# Reading the interface between a minibinder and a DUF7693 protein

The starting design is a helical minibinder of 90 residues. It lays its second and third helices against the target, a DUF7693 domain-containing protein from Gammaproteobacteria. Every structure and binding outcome described here is predicted by computer rather than measured.

Target sequence: MPCVSSREAWQCLRDAALGILALDIVARLPDGQIEVHVDGWSLSLLLDGEGLACCTGCQSPDGRQADLEQWHRYGTNPVDHLSIWERDRIEQLLKPIPIPL

Starting design: SEDRYSFLDNFSMRELMNFFSENVFSKFFRRFEGSGGMERLYDVFNEVMDGFFRKKNVKLLAEFIKKVLEKAKTIEEFIELMEEFLEKIQ

This is the structural model for those sequences.
Amino acid sequence: MPCVSSREAWQCLRDAALGILALDIVARLPDGQIEVHVDGWSLSLLLDGEGLACCTGCQSPDGRQADLEQWHRYGTNPVDHLSIWERDRIEQLLKPIPIPL
Amino acid sequence: SEDRYSFLDNFSMRELMNFFSENVFSKFFRRFEGSGGMERLYDVFNEVMDGFFRKKNVKLLAEFIKKVLEKAKTIEEFIELMEEFLEKIQ
């Protein structure tokens, strides 16, 4: 079963919150999904009016993948493992930077 | 020394939490990666950070960071300081 566990994906987010790994935003989609890269991982994070809602999918550097369907069957979403401070830190990292005029 | 770290007295709550996680704890975490006790270290760190996030005691957090910078040289010393301050946050 070569899928990414929710805890593996959470570890990427943990390391981003700690500042150990850089979180690079690569796309902001109209539906509120934000695609990010963390140390060769690709993650899609859904941000809504309540804040960080879930991780909708990811791909590891070695090509393993997971999405909402797989995490639903085998456990909780990666975002559900975040502590209160970790979630706040990730939300801050996902906020757009003001564009100077 | 305490004079060396007095710049922390002017930081906001968010600045202190970011400084501690990114400049203090993460460096310690990387230095001792693979050592015994790292899972417990992170679990206690999480409790401290959530506690400060909820209680927002800026002066206590600045005091805590200064003591960590001054005294915490081992995983056990770091955990002991964190546990001490968990009681103070309450």

On binder helix 2, R14 and E22 form salt bridges with target D88 and R89, respectively. Binder S21 rests on target W85 and binder F25 on target L18, while binder S26, F29 and R30 gather around I20 in a target loop.

On helix 3, binder Y42 lies against target W10 and R14 and hydrogen-bonds to target E86. Binder F45, N46, M49, D50 and F53 line up along target S83, I84 and W85, where a loop runs into a helix.

Each variant is compared with its parent, the best design so far.

## Variant 1: S21A

S21A leaves predicted binding about the same. On binder helix 2, alanine rests against target W85 as serine does, so the hydroxyl seems to add little in this parent. Serine stays.

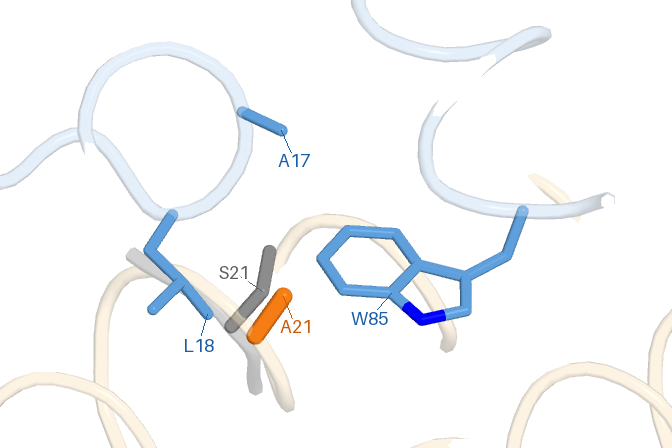
S21A beside target A17, L18 and W85, with the old side chain in gray, the new one in orange and target residues in blue. Throughout, dashed lines are the polar contacts of just the one model drawn; the text goes by what most predictions agree on, which may be fewer bonds.

## Variant 2: S26A

S26A is predicted to destabilize the complex. This helix 2 position still touches target I20, and contacts even appear elsewhere: binder M17 and F53 meet target W85, and binder R30 hydrogen-bonds to the backbone of target I20. The contacts do not explain the loss.

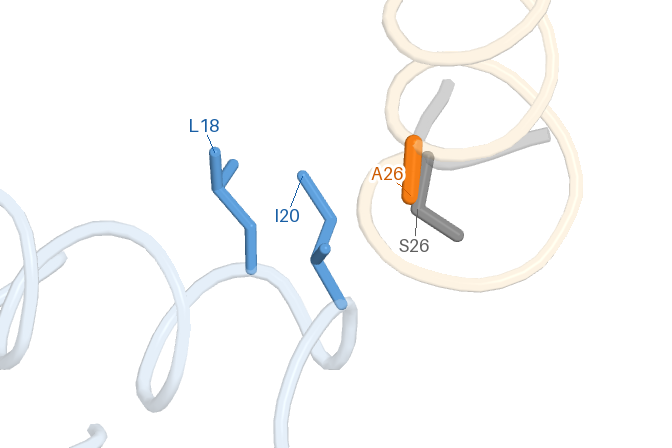
S26A with target L18 and I20.

## Variant 3: R14E

R14E, on binder helix 2, brings a predicted loss. Glutamate keeps the contact with target Q92 but gives up the salt bridge to target D88. Replacing a positive charge with a negative one near that aspartate is the likely cost.

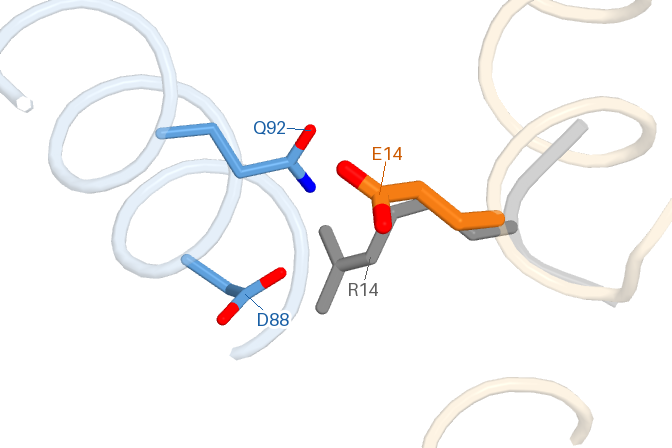
Binder R14E with target D88 and Q92.

## Variant 4: F29T

A large predicted loss follows from F29T. The phenylalanine on helix 2 lies against target I20, which the smaller, more polar threonine hardly reaches. Binder R30 also leaves I20, and hydrogen bonds rearrange elsewhere, with binder Y42 losing its bond to target E86. The ring probably helps seat this end of the interface.

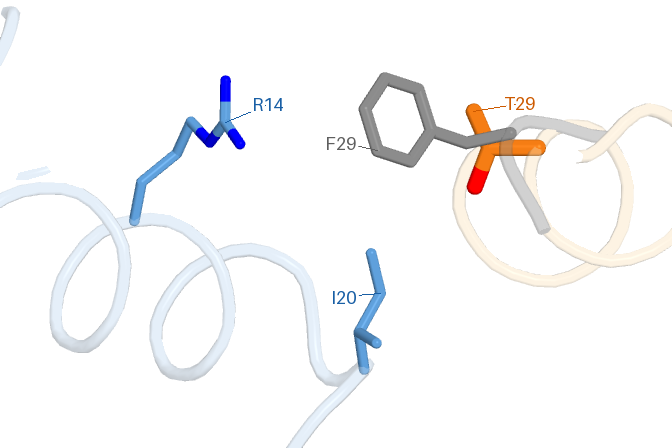
F29T with target R14 and I20.

## Variant 5: N46A

N46A is predicted to stabilize the complex. Asparagine on helix 3 hydrogen-bonds to target S83 and W85, whereas alanine only grazes S83. In exchange, binder M17 meets target W85, and binder S21 and S26 both hydrogen-bond to the backbone of target L18.

The smaller side chain may let the binder settle into a better fit. An interface hydrogen bond is not automatically profitable, since its partners must first give up their bonds to water. This variant becomes the parent.

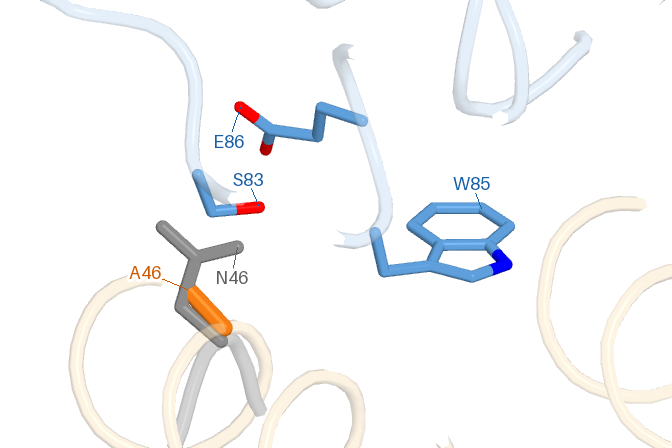
N46A with target S83, W85 and E86.

## Variant 6: M82I

M82I produces a large predicted loss. Neither side chain, on binder helix 5, makes lasting contact with the target. Even so, binder N18 parts from target R89 and binder F45 from target W85, while binder Y42 picks up target L18. Isoleucine branches close to the backbone and may disturb the binder's own packing, though the contacts cannot establish that.

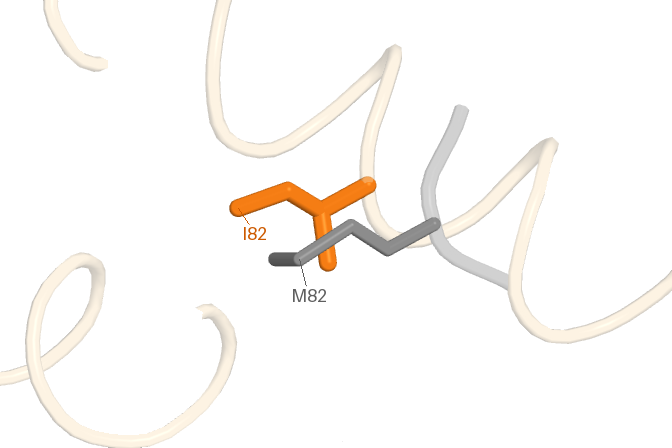
M82I, with no target residue near enough to be drawn.

## Variant 7: R30V

R30V gives a predicted gain. Valine on helix 2 keeps the contact with target I20, and the only change elsewhere is that binder F45 leaves target W85. The contacts offer no clear cause, although a compact nonpolar group may suit isoleucine better than a long, flexible, charged one. The parent is now R30V/N46A.

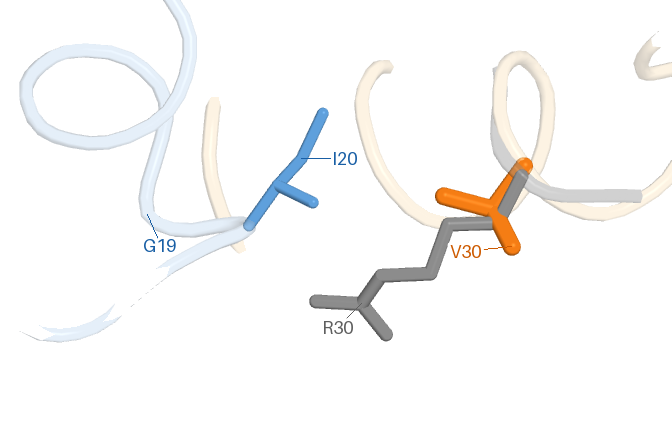
R30V with target G19 and I20.

## Variant 8: E22Q

E22Q is predicted to destabilize the complex greatly. Glutamine is close to glutamate in size but neutral, so the salt bridge from helix 2 to target R89 gives way to glancing contacts with target L18, G19 and R89. Binder S21 also loses its bond to the target backbone. Charge appears to be what matters here.

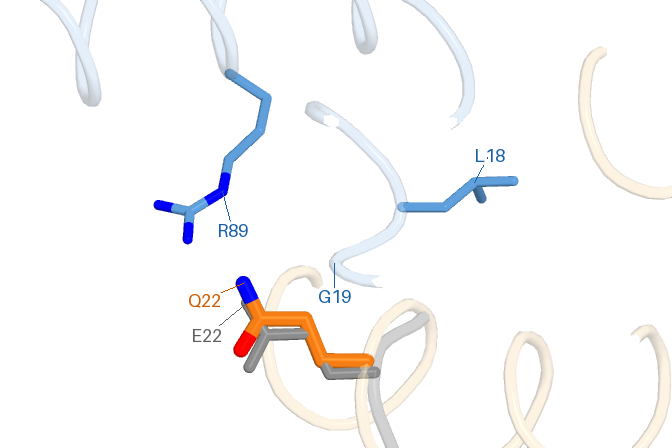
E22Q with target L18, G19 and R89.

## Variant 9: D50A

With D50A, the predicted loss is large. In the parent, this helix 3 aspartate hydrogen-bonds to target S83 and to the backbone of target I84 and W85. Backbone NH groups at the start of a helix lack their usual partners, which makes a carboxylate a natural match. Alanine cannot make such bonds, and the variant cannot be placed reliably on the target.

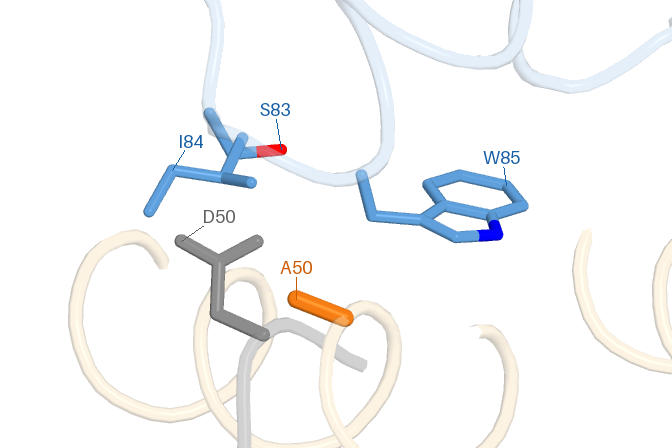
D50A with target S83, I84 and W85.

## Variant 10: D50S

D50S also carries a large predicted loss, with no dependable binding arrangement to inspect. Serine can form hydrogen bonds, but it is uncharged and probably too short to span target S83 and the neighboring backbone as aspartate does.

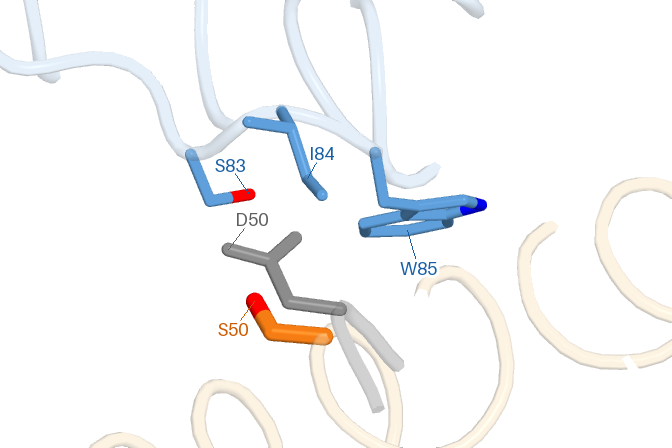
D50S with target S83, I84 and W85.

## Variant 11: D50N

D50N is a predicted loss, though a milder one than alanine or serine. Asparagine keeps the hydrogen bonds to target S83 and the W85 backbone but loses the one to the I84 backbone. New contacts from binder F45 to target W85 and binder R54 to target I84 do not make up for it. The series suggests that aspartate's shape does part of the work and its charged carboxylate does the rest.

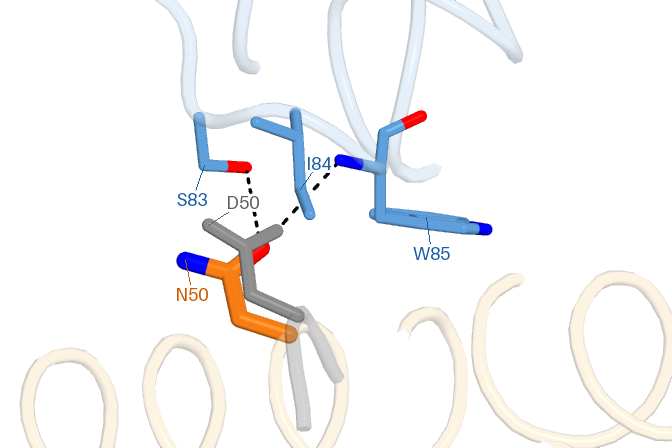
D50N with target S83, I84 and W85.

## Variant 12: S21N

S21N is predicted to destabilize the complex severely. The parent's serine sits against target W85 while bonding to the backbone of target L18. Asparagine may be too bulky for that space, but the variant's placement is too uncertain to show its contacts.

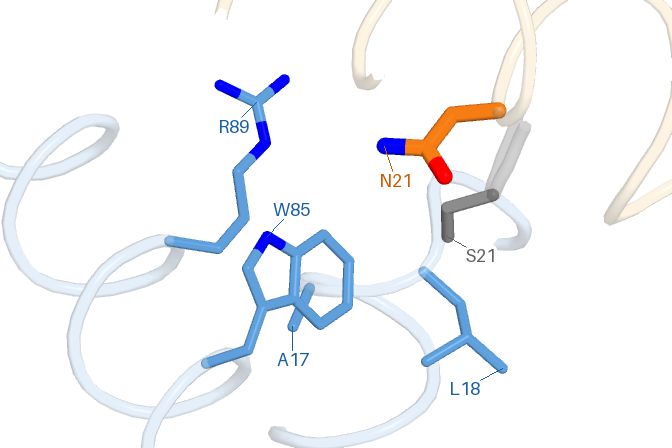
S21N, laid onto the parent's pose, with target A17, L18, W85 and R89.

## Variant 13: S26L

S26L leads to a large predicted loss. Serine here touches target I20 and bonds to the backbone of target L18, while the leucine variant finds no convincing position on the target. Leucine might look attractive beside an isoleucine, but it removes the hydroxyl and probably crowds the loop. Together with S26A, this points to a need for something both small and polar.

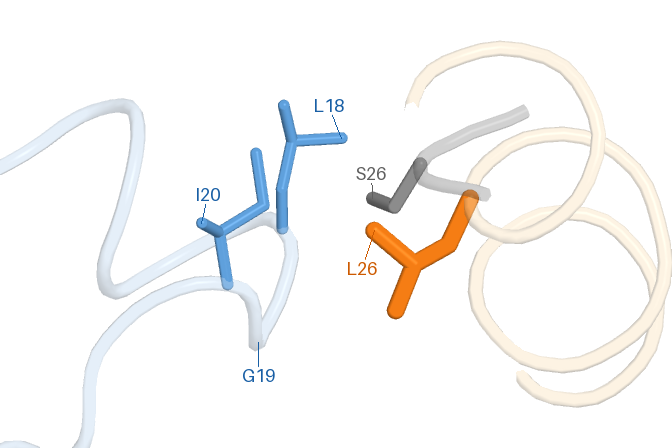
S26L with target L18, G19 and I20.

## Variant 14: E22R

Reversing the charge with E22R causes a large predicted loss. The salt bridge disappears, and a positive side chain now sits close to positive target R89. Repulsion may contribute, but neutral glutamine also fares very poorly, so the missing attraction is the likely common cause.

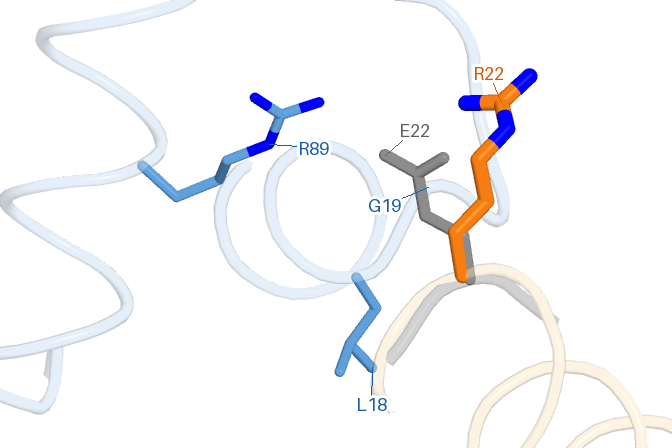
E22R with target L18, G19 and R89.

## Variant 15: F25A

F25A is predicted to destabilize the complex sharply. The ring on helix 2 covers target L18, whereas alanine has no persistent target contact. Binder F29 now meets L18, but binder S26 loses its backbone bond there, and binder Y42 lets go of target W10 and E86. The ring seems both to bury nonpolar surface and to keep its neighbors in position.

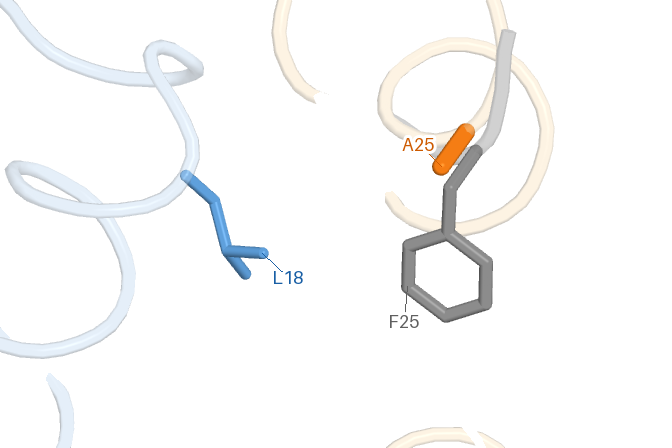
F25A with target L18.

## Variant 16: M17L

M17L yields a predicted gain. Both side chains lie against target W85 from helix 2, and no other contact changes, so the reason is not evident. Leucine is less flexible and favors helices, and it may fit the tryptophan's flat ring at a lower cost in freedom of motion. The parent becomes M17L/R30V/N46A.

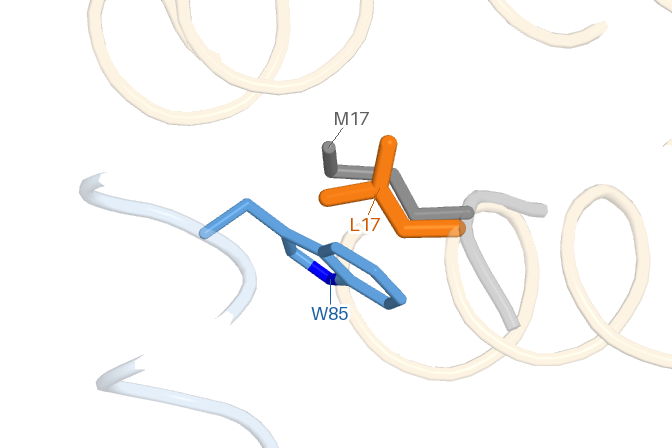
M17L with target W85.

## Variant 17: S21A

In this parent, S21A gives a predicted loss. Alanine still touches target W85 but cannot hydrogen-bond to the backbone of target L18, and binder S26 loses its bond to that backbone too. These bonds are absent from the starting design and appear with N46A, which probably explains why the same substitution is neutral in variant 1. A position's tolerance can change as its surroundings change.

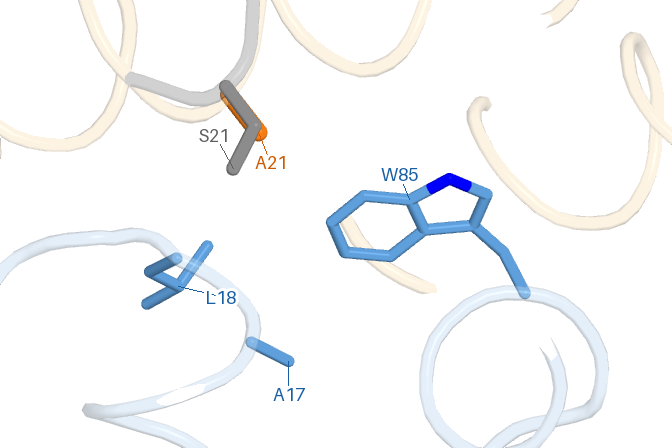
S21A with target A17, L18 and W85.

## Variant 18: E87K

E87K makes no appreciable difference to predicted binding. Neither glutamate nor lysine engages the target from this spot on binder helix 5, so the charge reversal has no interface partner to disturb. The substitution is not carried forward.

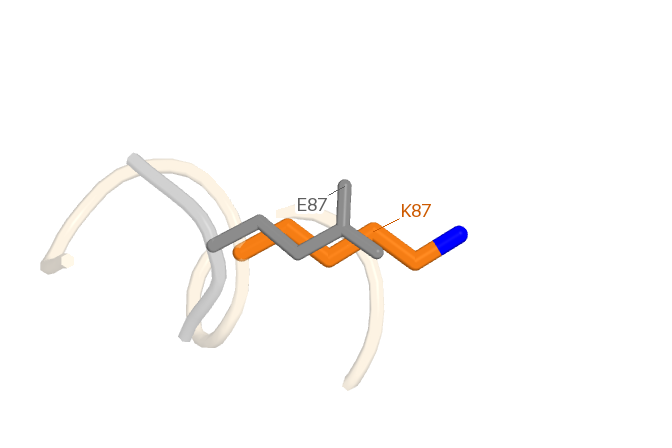
E87K, with no target residue close enough to be shown.

## Variant 19: F29I

F29I is predicted to destabilize the complex. In this parent the phenylalanine only brushes target R14 and I20, and isoleucine brushes I20 alone. The larger changes are nearby: binder V30 leaves target I20, and binder Y42 loses target W10 and E86. As with F29T, removing the ring seems to unsettle its neighbors.

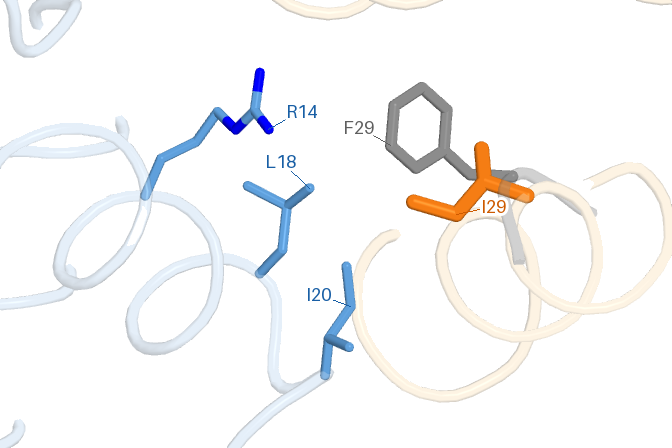
F29I with target R14, L18 and I20.

## The final design: M17L/R30V/N46A

The best design overall carries M17L/R30V/N46A. It shows a large predicted gain over the starting design, and its interface is modelled with confidence.

Final sequence: SEDRYSFLDNFSMRELLNFFSENVFSKFFVRFEGSGGMERLYDVFAEVMDGFFRKKNVKLLAEFIKKVLEKAKTIEEFIELMEEFLEKIQ

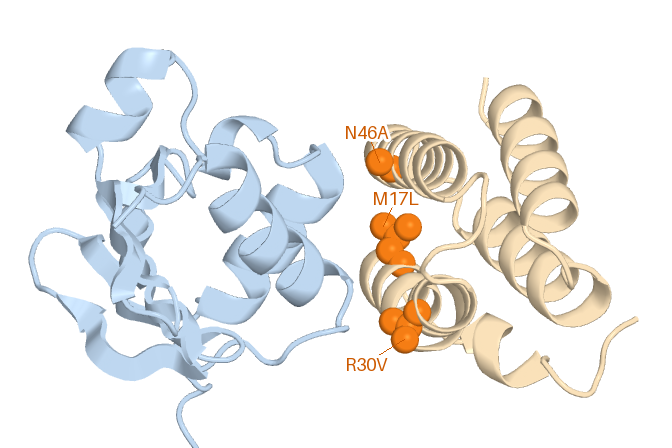
The whole final complex, with the target in pale blue, the binder in pale orange and the side chains of M17L/R30V/N46A as orange spheres.

## What this target wants from a binder

The predictions favor charges matched to particular sites: aspartate at binder position 50 for target S83 and the backbone of I84 and W85, glutamate at binder 22 for target R89, and arginine at binder 14 for target D88. They also favor serines at binder 21 and 26, small enough to fit closely and able to bond to the backbone of target L18.

Around these, they favor nonpolar cover. Binder F25 covers target L18, binder L17 meets target W85, and binder V30 meets target I20, with binder F29 apparently supporting its neighbors. At binder 46, alanine is preferred to asparagine. Binder Y42, F45, M49 and F53 complete the modelled surface, though no variant tests them.

The changes to avoid, by these predictions, are neutralizing or reversing the matched charges, enlarging the serines or removing their hydroxyls, and trading the rings at binder 25 and 29 for smaller side chains. Positions away from the target also need care: the binder tolerates E87K, but M82I brings a large predicted loss.